Engineer: The target is a UspA domain-containing protein from unclassified Gammaproteobacteria, or possibly one domain of it.

Target sequence: MTNYLVPIDLAEEEFSEKVVGTAVQMATGVEDAQIYLMTVIPGIPAGIDVRYAVRGEMHGSADYPLQEWKEEMSKRLGGFAAEHVPQSMRAGTVVRNGTVYREIVEVAKDLDIGQIVMGAHSPTLADFLLGPNSARVARHAGCTVTVVREK

Starting minibinder: MSLKEKYLEYYKKVMKNPRLKEGLLEALKKSKDEEPDEEAVEELIKVLEAGDKASPEELADAVERYLNAYSPRMQRYMEMWIELQLRKLQ

Co-folded model of the target and the binder:
């Protein structure tokens, strides 16, 4: 069984389509190929989630906004997978939060991934805090890493 | 509908509900020093506290400044979040 893990960024839909398309292309003709899509989501700024403050009074847990956020991202990721991954190779989706490269490496280990297919995300000055996660994944992953470039 | 317009619609609904308004103000005050533009948060708080005394243009400008402090990538995620919140208020 050949398992592919394809991390994507839901904020970068057009490039994510290219990354997933590359993985599907690579998996075409591979017997029993299975593709997992994943995303690592950012936290929600506290100033835009009034339910956090109100729910904190009633529930006392900071996890309520994160759970709802993960559920919404899971729905969006599932829709993306349904649109771009053929059903015959659509193994599932994973939503994580945390340090991007670390979560990717951990999921790859947990799912016994044979190859990670991910974008060469090149941060702009405005996005420089996100860092070059593809390089870090390639350094730390225990499997083949394919890096898809925009050009 | 733009990100700014979605957030303005959300904030108008929040302003009509005293409990939600109090919650938003409390969250902004607690998070202010961790926001990318603390002054934008201070101005947003001031406008929200003014309520009906603030013009619609003052609210729009404060919201725009607050959103623009975030990267385009983060703004896309904030748009996904506000879309979810607006659906729940319908």
């Amino acid at each position: 069984m050949t398992n592919y893990l394809v991390p994507i960024d839901l904020a970068e839909e057009e490039f994510s389509e290219k990354v997933v398309g590359t993985a599907v292309q690579m998996a075409t003709g591979v017997e029993d190929a299975q593709i997992y899509l994943m995303t690592v989501i950012p936290g929600i700024p506290a100033g835009i989630d009034v339910r956090y403050a109100v729910r904190g009074e009633m529930h006392g847990s900071a996890d309520y906004p994160l759970q709802e956020w993960k559920e919404e991202m899971s729905k969006r990721l599932g829709g993306f997978a349904a649109e771009h991954v053929p059903q015959s190779m659509r193994a599932g989706t994973v939503v994580r939060n945390g340090t991007v490269y670390r979560e990717i490496v951990e999921v790859a280990k947990d799912l016994d991934i044979g190859q990670i297919v991910m974008g060469a995300h090149s941060p702009t000055l405005a996005d420089f805090l996100l860092g070059p996660n593809s390089a870090r994944v390639a350094r730390h992953a225990g499997c083949t890493v394919t890096v898809v470039r925009e050009k | 509908m733009s990100l700014k317009e979605k957030y303005l619609e959300y904030y108008k609904k929040v302003m009509k509900n005293p409990r939600l308004k109090e919650g938003l103000l409390e969250a902004l005050k607690k998070s202010k020093d961790e926001e990318p533009d603390e002054e934008a948060v201070e101005e947003l708080i001031k406008v929200l506290e003014a309520g009906d005394k603030a013009s619609p243009e003052e609210l729009a400008d404060a919201v725009e400044r607050y959103l623009n402090a975030y990267s385009p990538r983060m703004q896309r995620y904030m748009e996904m979040w506000i879309e979810l919140q607006l659906r729940k208020l319908q």

What is the site like?

Analyst: It spans a target loop around Asp9, a largely nonpolar loop through Pro42, Ile48 and Val50, and a helix carrying Trp69, Met73 and several charged residues. The binder's fifth helix makes most of the contacts. All structures and binding changes here are computed rather than measured.

Engineer: What does Met74 to Val do, in the binder's fifth helix?

Analyst: Predicted binding is essentially unchanged. Methionine lies against target Pro42 and Pro45, while the shorter valine makes no lasting contact, so that packing seems dispensable. The starting design remains the parent, the one each substitution builds on.

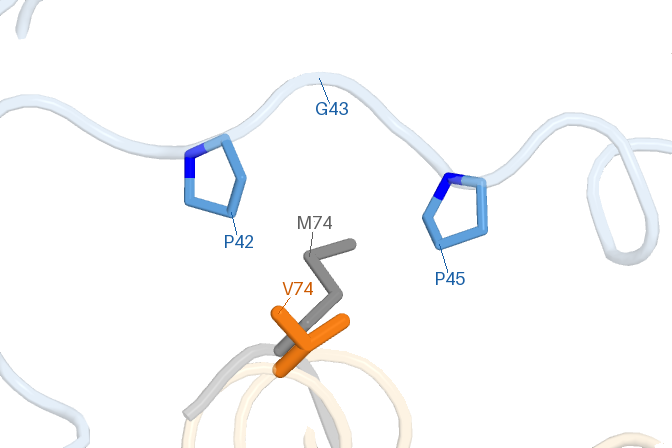
Met74 to Val near target Pro42 and Pro45, with the old side chain gray, the new one orange and target residues blue. Only one of the repeated predictions is pictured each time, with dashes for its possible hydrogen bonds; the text counts only contacts that most of the models share.

Engineer: And Arg73 to Ser with Tyr77 to Phe, in the same helix?

Analyst: Predicted binding is sharply reduced, and no reliable pose emerges. In the parent, Arg73 forms a salt bridge with target Asp9, and Tyr77 hydrogen-bonds to Asp9 and the Leu10 backbone. The replacements lack the groups making those bonds, but the pair doesn't separate their effects. Both are dropped.

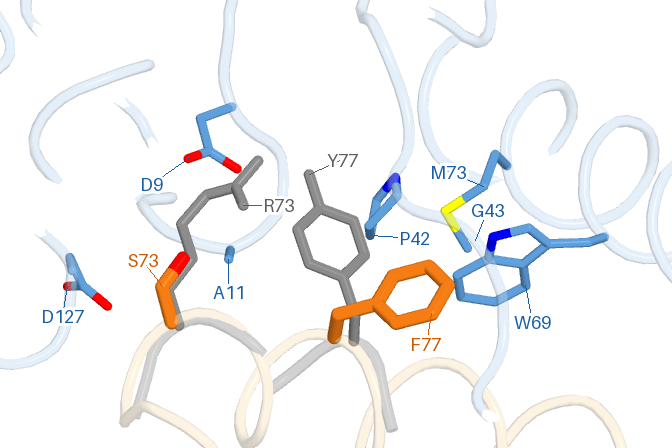
Arg73 to Ser and Tyr77 to Phe, overlaid on the parent's pose near target Asp9, Ala11 and Trp69.

Engineer: What about Tyr77 to Ile with Arg87 to Met, further along that helix?

Analyst: This design ranks worse, so the parent stays. Isoleucine still touches target Ala11 and Pro42 but loses the hydrogen bonds and the packing on Trp69 and Met73. Methionine gives up the salt bridge to target Glu72, and the pose shifts. Either substitution could be responsible.

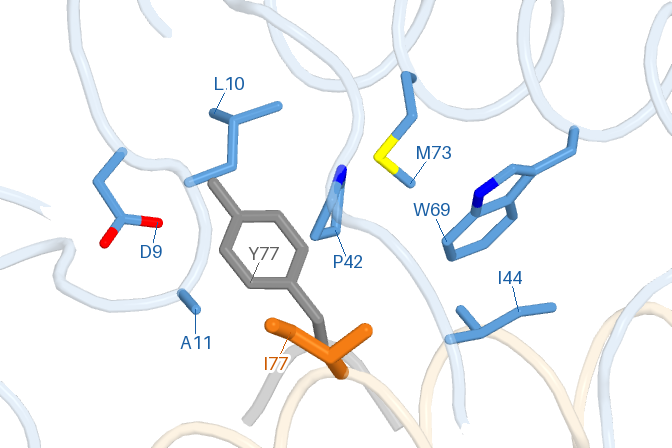
Tyr77 to Ile beside target Asp9, Ala11 and Pro42.

Engineer: Leu28 to Met in the second helix, with Met80 to Trp in the fifth?

Analyst: Together they are predicted to improve binding, and this becomes the parent. Residue 28 still touches target Gly47. Tryptophan meets the same target residues as methionine: Leu10, Trp69, Met73 and Arg76. Its broad ring may fill that patch better, though this design alone can't assign the credit.

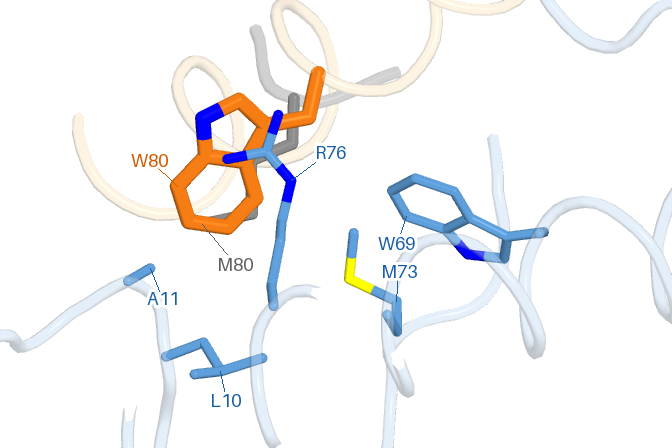
Met80 to Trp among target Leu10, Trp69, Met73 and Arg76.

Engineer: What happens with Tyr77 to Phe alone?

Analyst: It ranks far worse and is discarded. The ring keeps its packing on target Ala11, Pro42, Trp69 and Met73, but the bonds to Asp9 and the Leu10 backbone vanish. That points to the hydroxyl, which phenylalanine and isoleucine both lack.

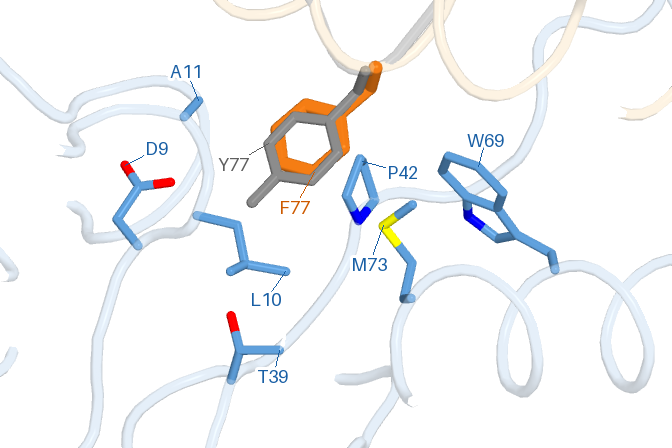
Tyr77 to Phe near target Asp9, Leu10 and Trp69.

Engineer: And Tyr7 to Asn, in the first helix?

Analyst: Predicted binding is improved, making this the parent. Tyrosine rests on target Ile48, which asparagine only grazes. Meanwhile, binder Tyr10 gains a hydrogen bond to the target's Val50 backbone. Removing a bulky ring may let the helix settle better against the loop.

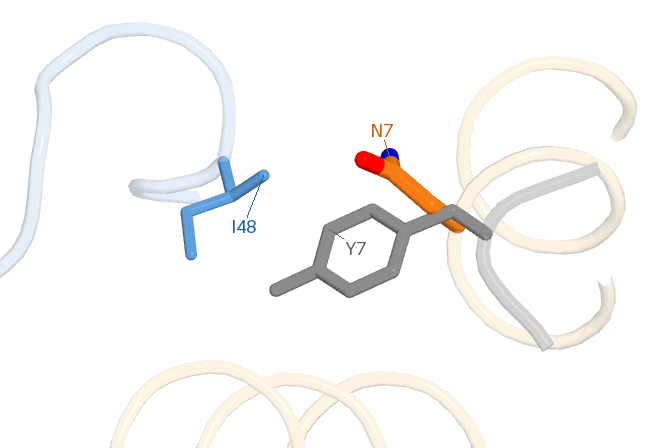
Tyr7 to Asn beside target Ile48.

Engineer: Does Arg19 to Ala, in the second helix, matter?

Analyst: It leaves predicted binding about the same and isn't kept. Arginine only brushes target Ala53 and Glu57, and alanine has no stable contact, which fits a peripheral position.

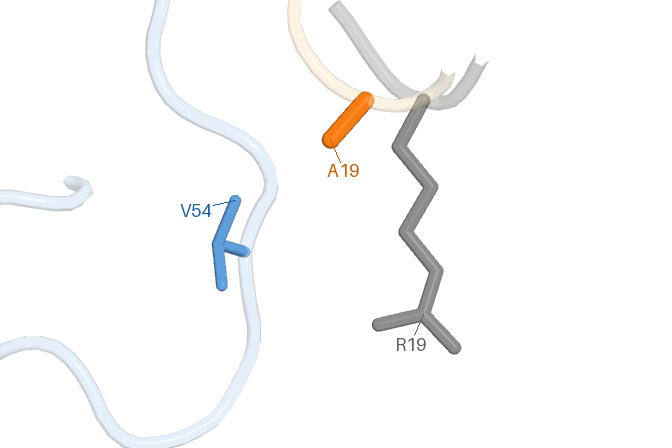
Arg19 to Ala near target Val54, with the parent overlaid on the new pose.

Engineer: How about Leu84 to Lys, in the fifth helix?

Analyst: That is predicted to impair binding severely, leaving no dependable pose, and the parent stands. Leucine packs against target Glu68 and Trp69. Despite the nearby glutamates, a charge may be costly where a nonpolar side chain covers the tryptophan.

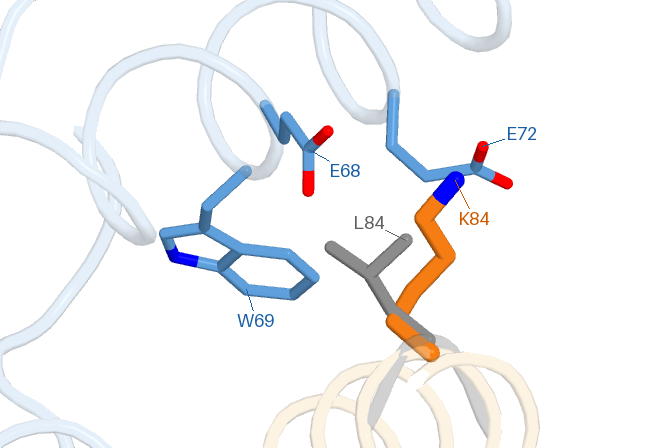
Leu84 to Lys, overlaid on the parent's pose near target Glu68, Trp69 and Glu72.

Engineer: And Glu35 to Arg, in a binder loop?

Analyst: The design ranks worse and is set aside. Glutamate skims target Pro45, Ala46 and Gly47, whereas arginine just reaches Ile48. The pose shifts, and binder Tyr10 and Tyr11 lose their hydrogen bonds to the target backbone at Val50 and Gly47. The cost may therefore be indirect.

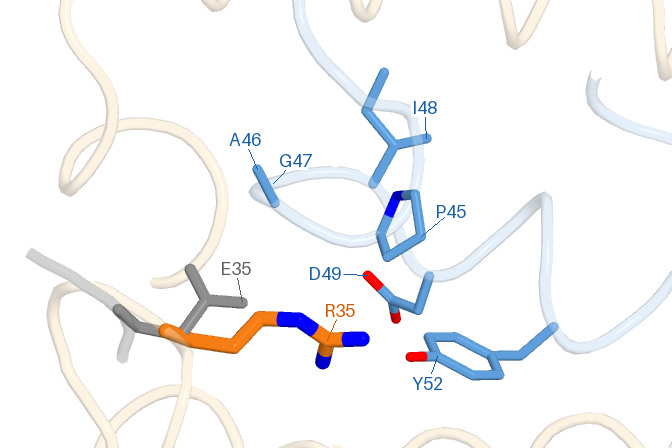
Glu35 to Arg beside the target loop from Pro45 to Asp49.

Engineer: What does Asn7 to Asp do?

Analyst: Predicted binding holds level, so Asn7 stays. The faint contact with target Ile48 disappears, and other contacts along that loop rearrange. The asparagine amide apparently offers nothing special.

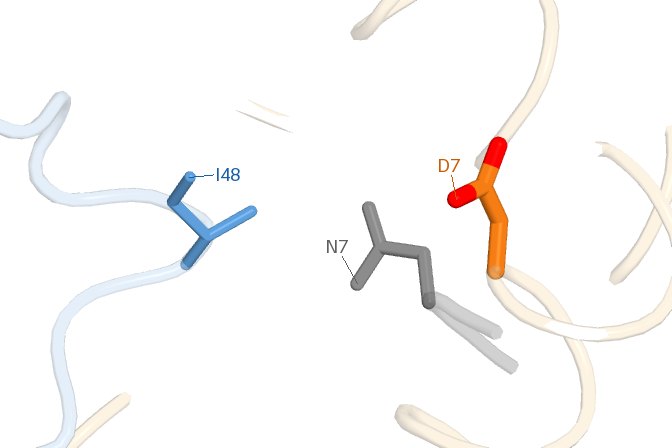
Asn7 to Asp near target Ile48.

Engineer: And Asn7 to Ser, with Leu24 to Met in the second helix?

Analyst: The pair ranks about even with the parent and isn't adopted. Serine has no persistent contact, while methionine keeps leucine's packing on target Gly47 and adds Ile48. The result is consistent with position 7 mainly needing to be small.

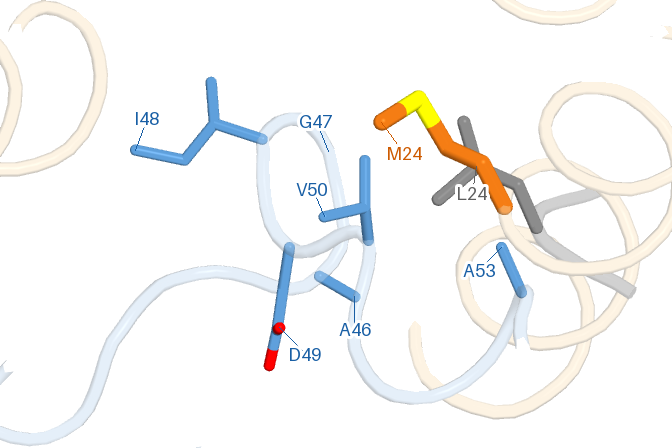
Leu24 to Met near target Gly47 and Ile48.

Engineer: What if Met28 goes back to Leu?

Analyst: Predicted binding is effectively unchanged, and Met28 is retained. Both side chains sit on target Gly47. This suggests Trp80 supplied the earlier paired gain, although position 7 has changed since.

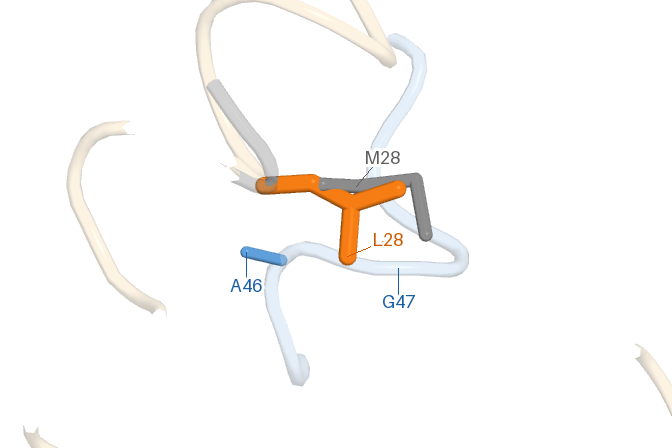
Met28 to Leu beside target Ala46 and Gly47.

Engineer: And Met28 to Gln?

Analyst: Predicted binding is greatly reduced, so it is rejected. Glutamine still touches target Gly47, and the contacts don't explain the drop. Since leucine and methionine are both tolerated, a polar amide may suit this spot, or the binder's own core, poorly.

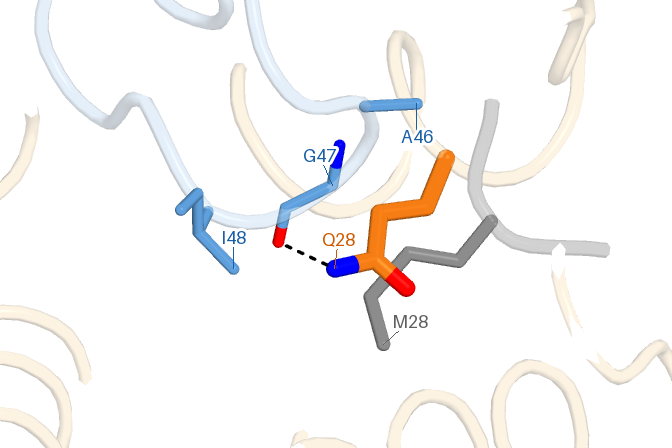
Met28 to Gln near target Ala46, Gly47 and Ile48.

Engineer: How does Tyr77 to Phe fare in the current parent?

Analyst: Again it ranks far worse, and tyrosine stays. The ring's packing survives while the hydrogen bonds to target Asp9 and Leu10 go, reinforcing the case for the hydroxyl.

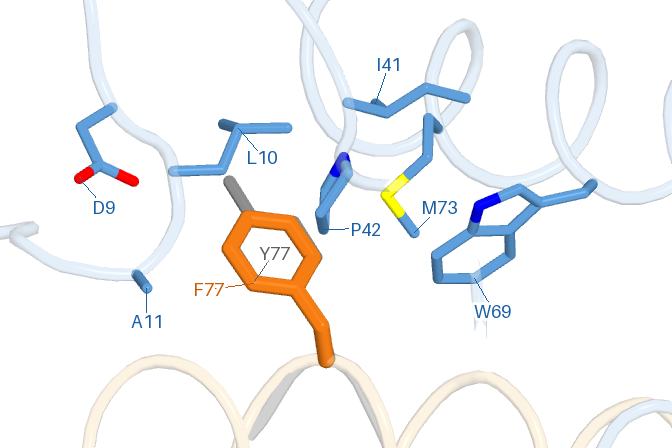
Tyr77 to Phe among target Asp9, Leu10, Pro42 and Trp69.

Engineer: What about Tyr10 to Leu, in the first helix?

Analyst: It is predicted to improve binding and is carried forward. Leucine keeps the packing on target Ile48 and Val50 but gives up the hydrogen bond to the Val50 backbone. Binder Tyr66 gains contact with target Gly47. A compact aliphatic side chain may fit this nonpolar surface well enough to outweigh the lost bond.

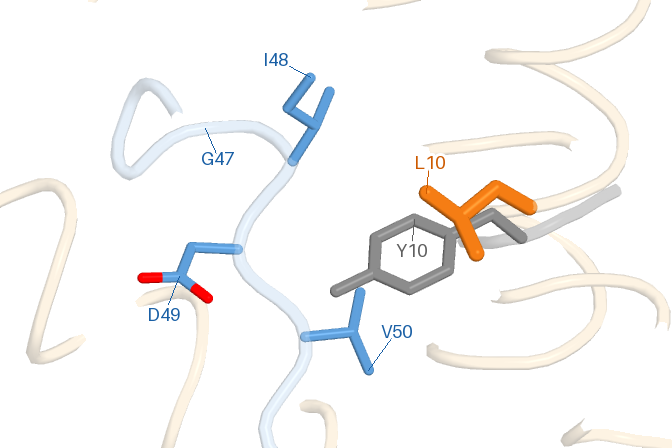
Tyr10 to Leu beside target Ile48 and Val50.

Engineer: Which design is best overall?

Analyst: That one, combining Tyr7 to Asn, Tyr10 to Leu, Leu28 to Met and Met80 to Trp. It ranks far better than the start, with a confidently modelled interface.

Final sequence: MSLKEKNLELYKKVMKNPRLKEGLLEAMKKSKDEEPDEEAVEELIKVLEAGDKASPEELADAVERYLNAYSPRMQRYMEWWIELQLRKLQ

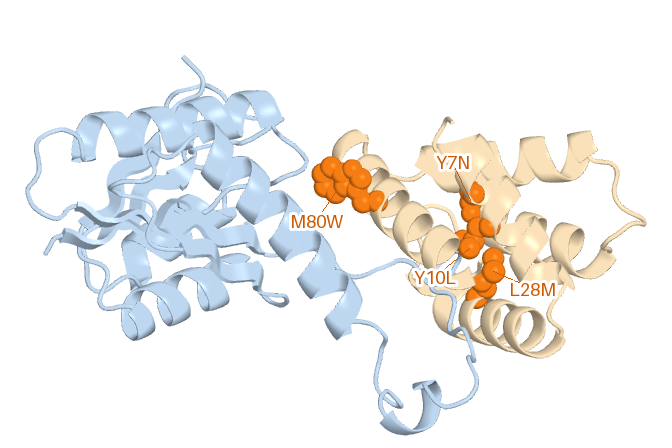
The final complex, with the target pale blue, the binder pale orange and side chains that differ from the start as orange spheres.

Engineer: So what does this target want from a binder?

Analyst: The predictions favor a fifth helix with Tyr77 hydrogen-bonding to target Asp9 and Leu10, a large aromatic at 80, and nonpolar Leu84 against target Trp69. Binder Trp81 also packs on Trp69 and Ile48, while Arg73, Glu83, Arg87 and Lys88 form salt bridges, though none of these is varied alone.

Along the target's nonpolar loop, the predictions favor a small residue at binder position 7, leucine at 10, and leucine or methionine at 28. Positions 19 and 74 tolerate the smaller side chains tried. They disfavor lysine at 84, glutamine at 28, arginine at 35 and, most consistently, losing the hydroxyl of Tyr77.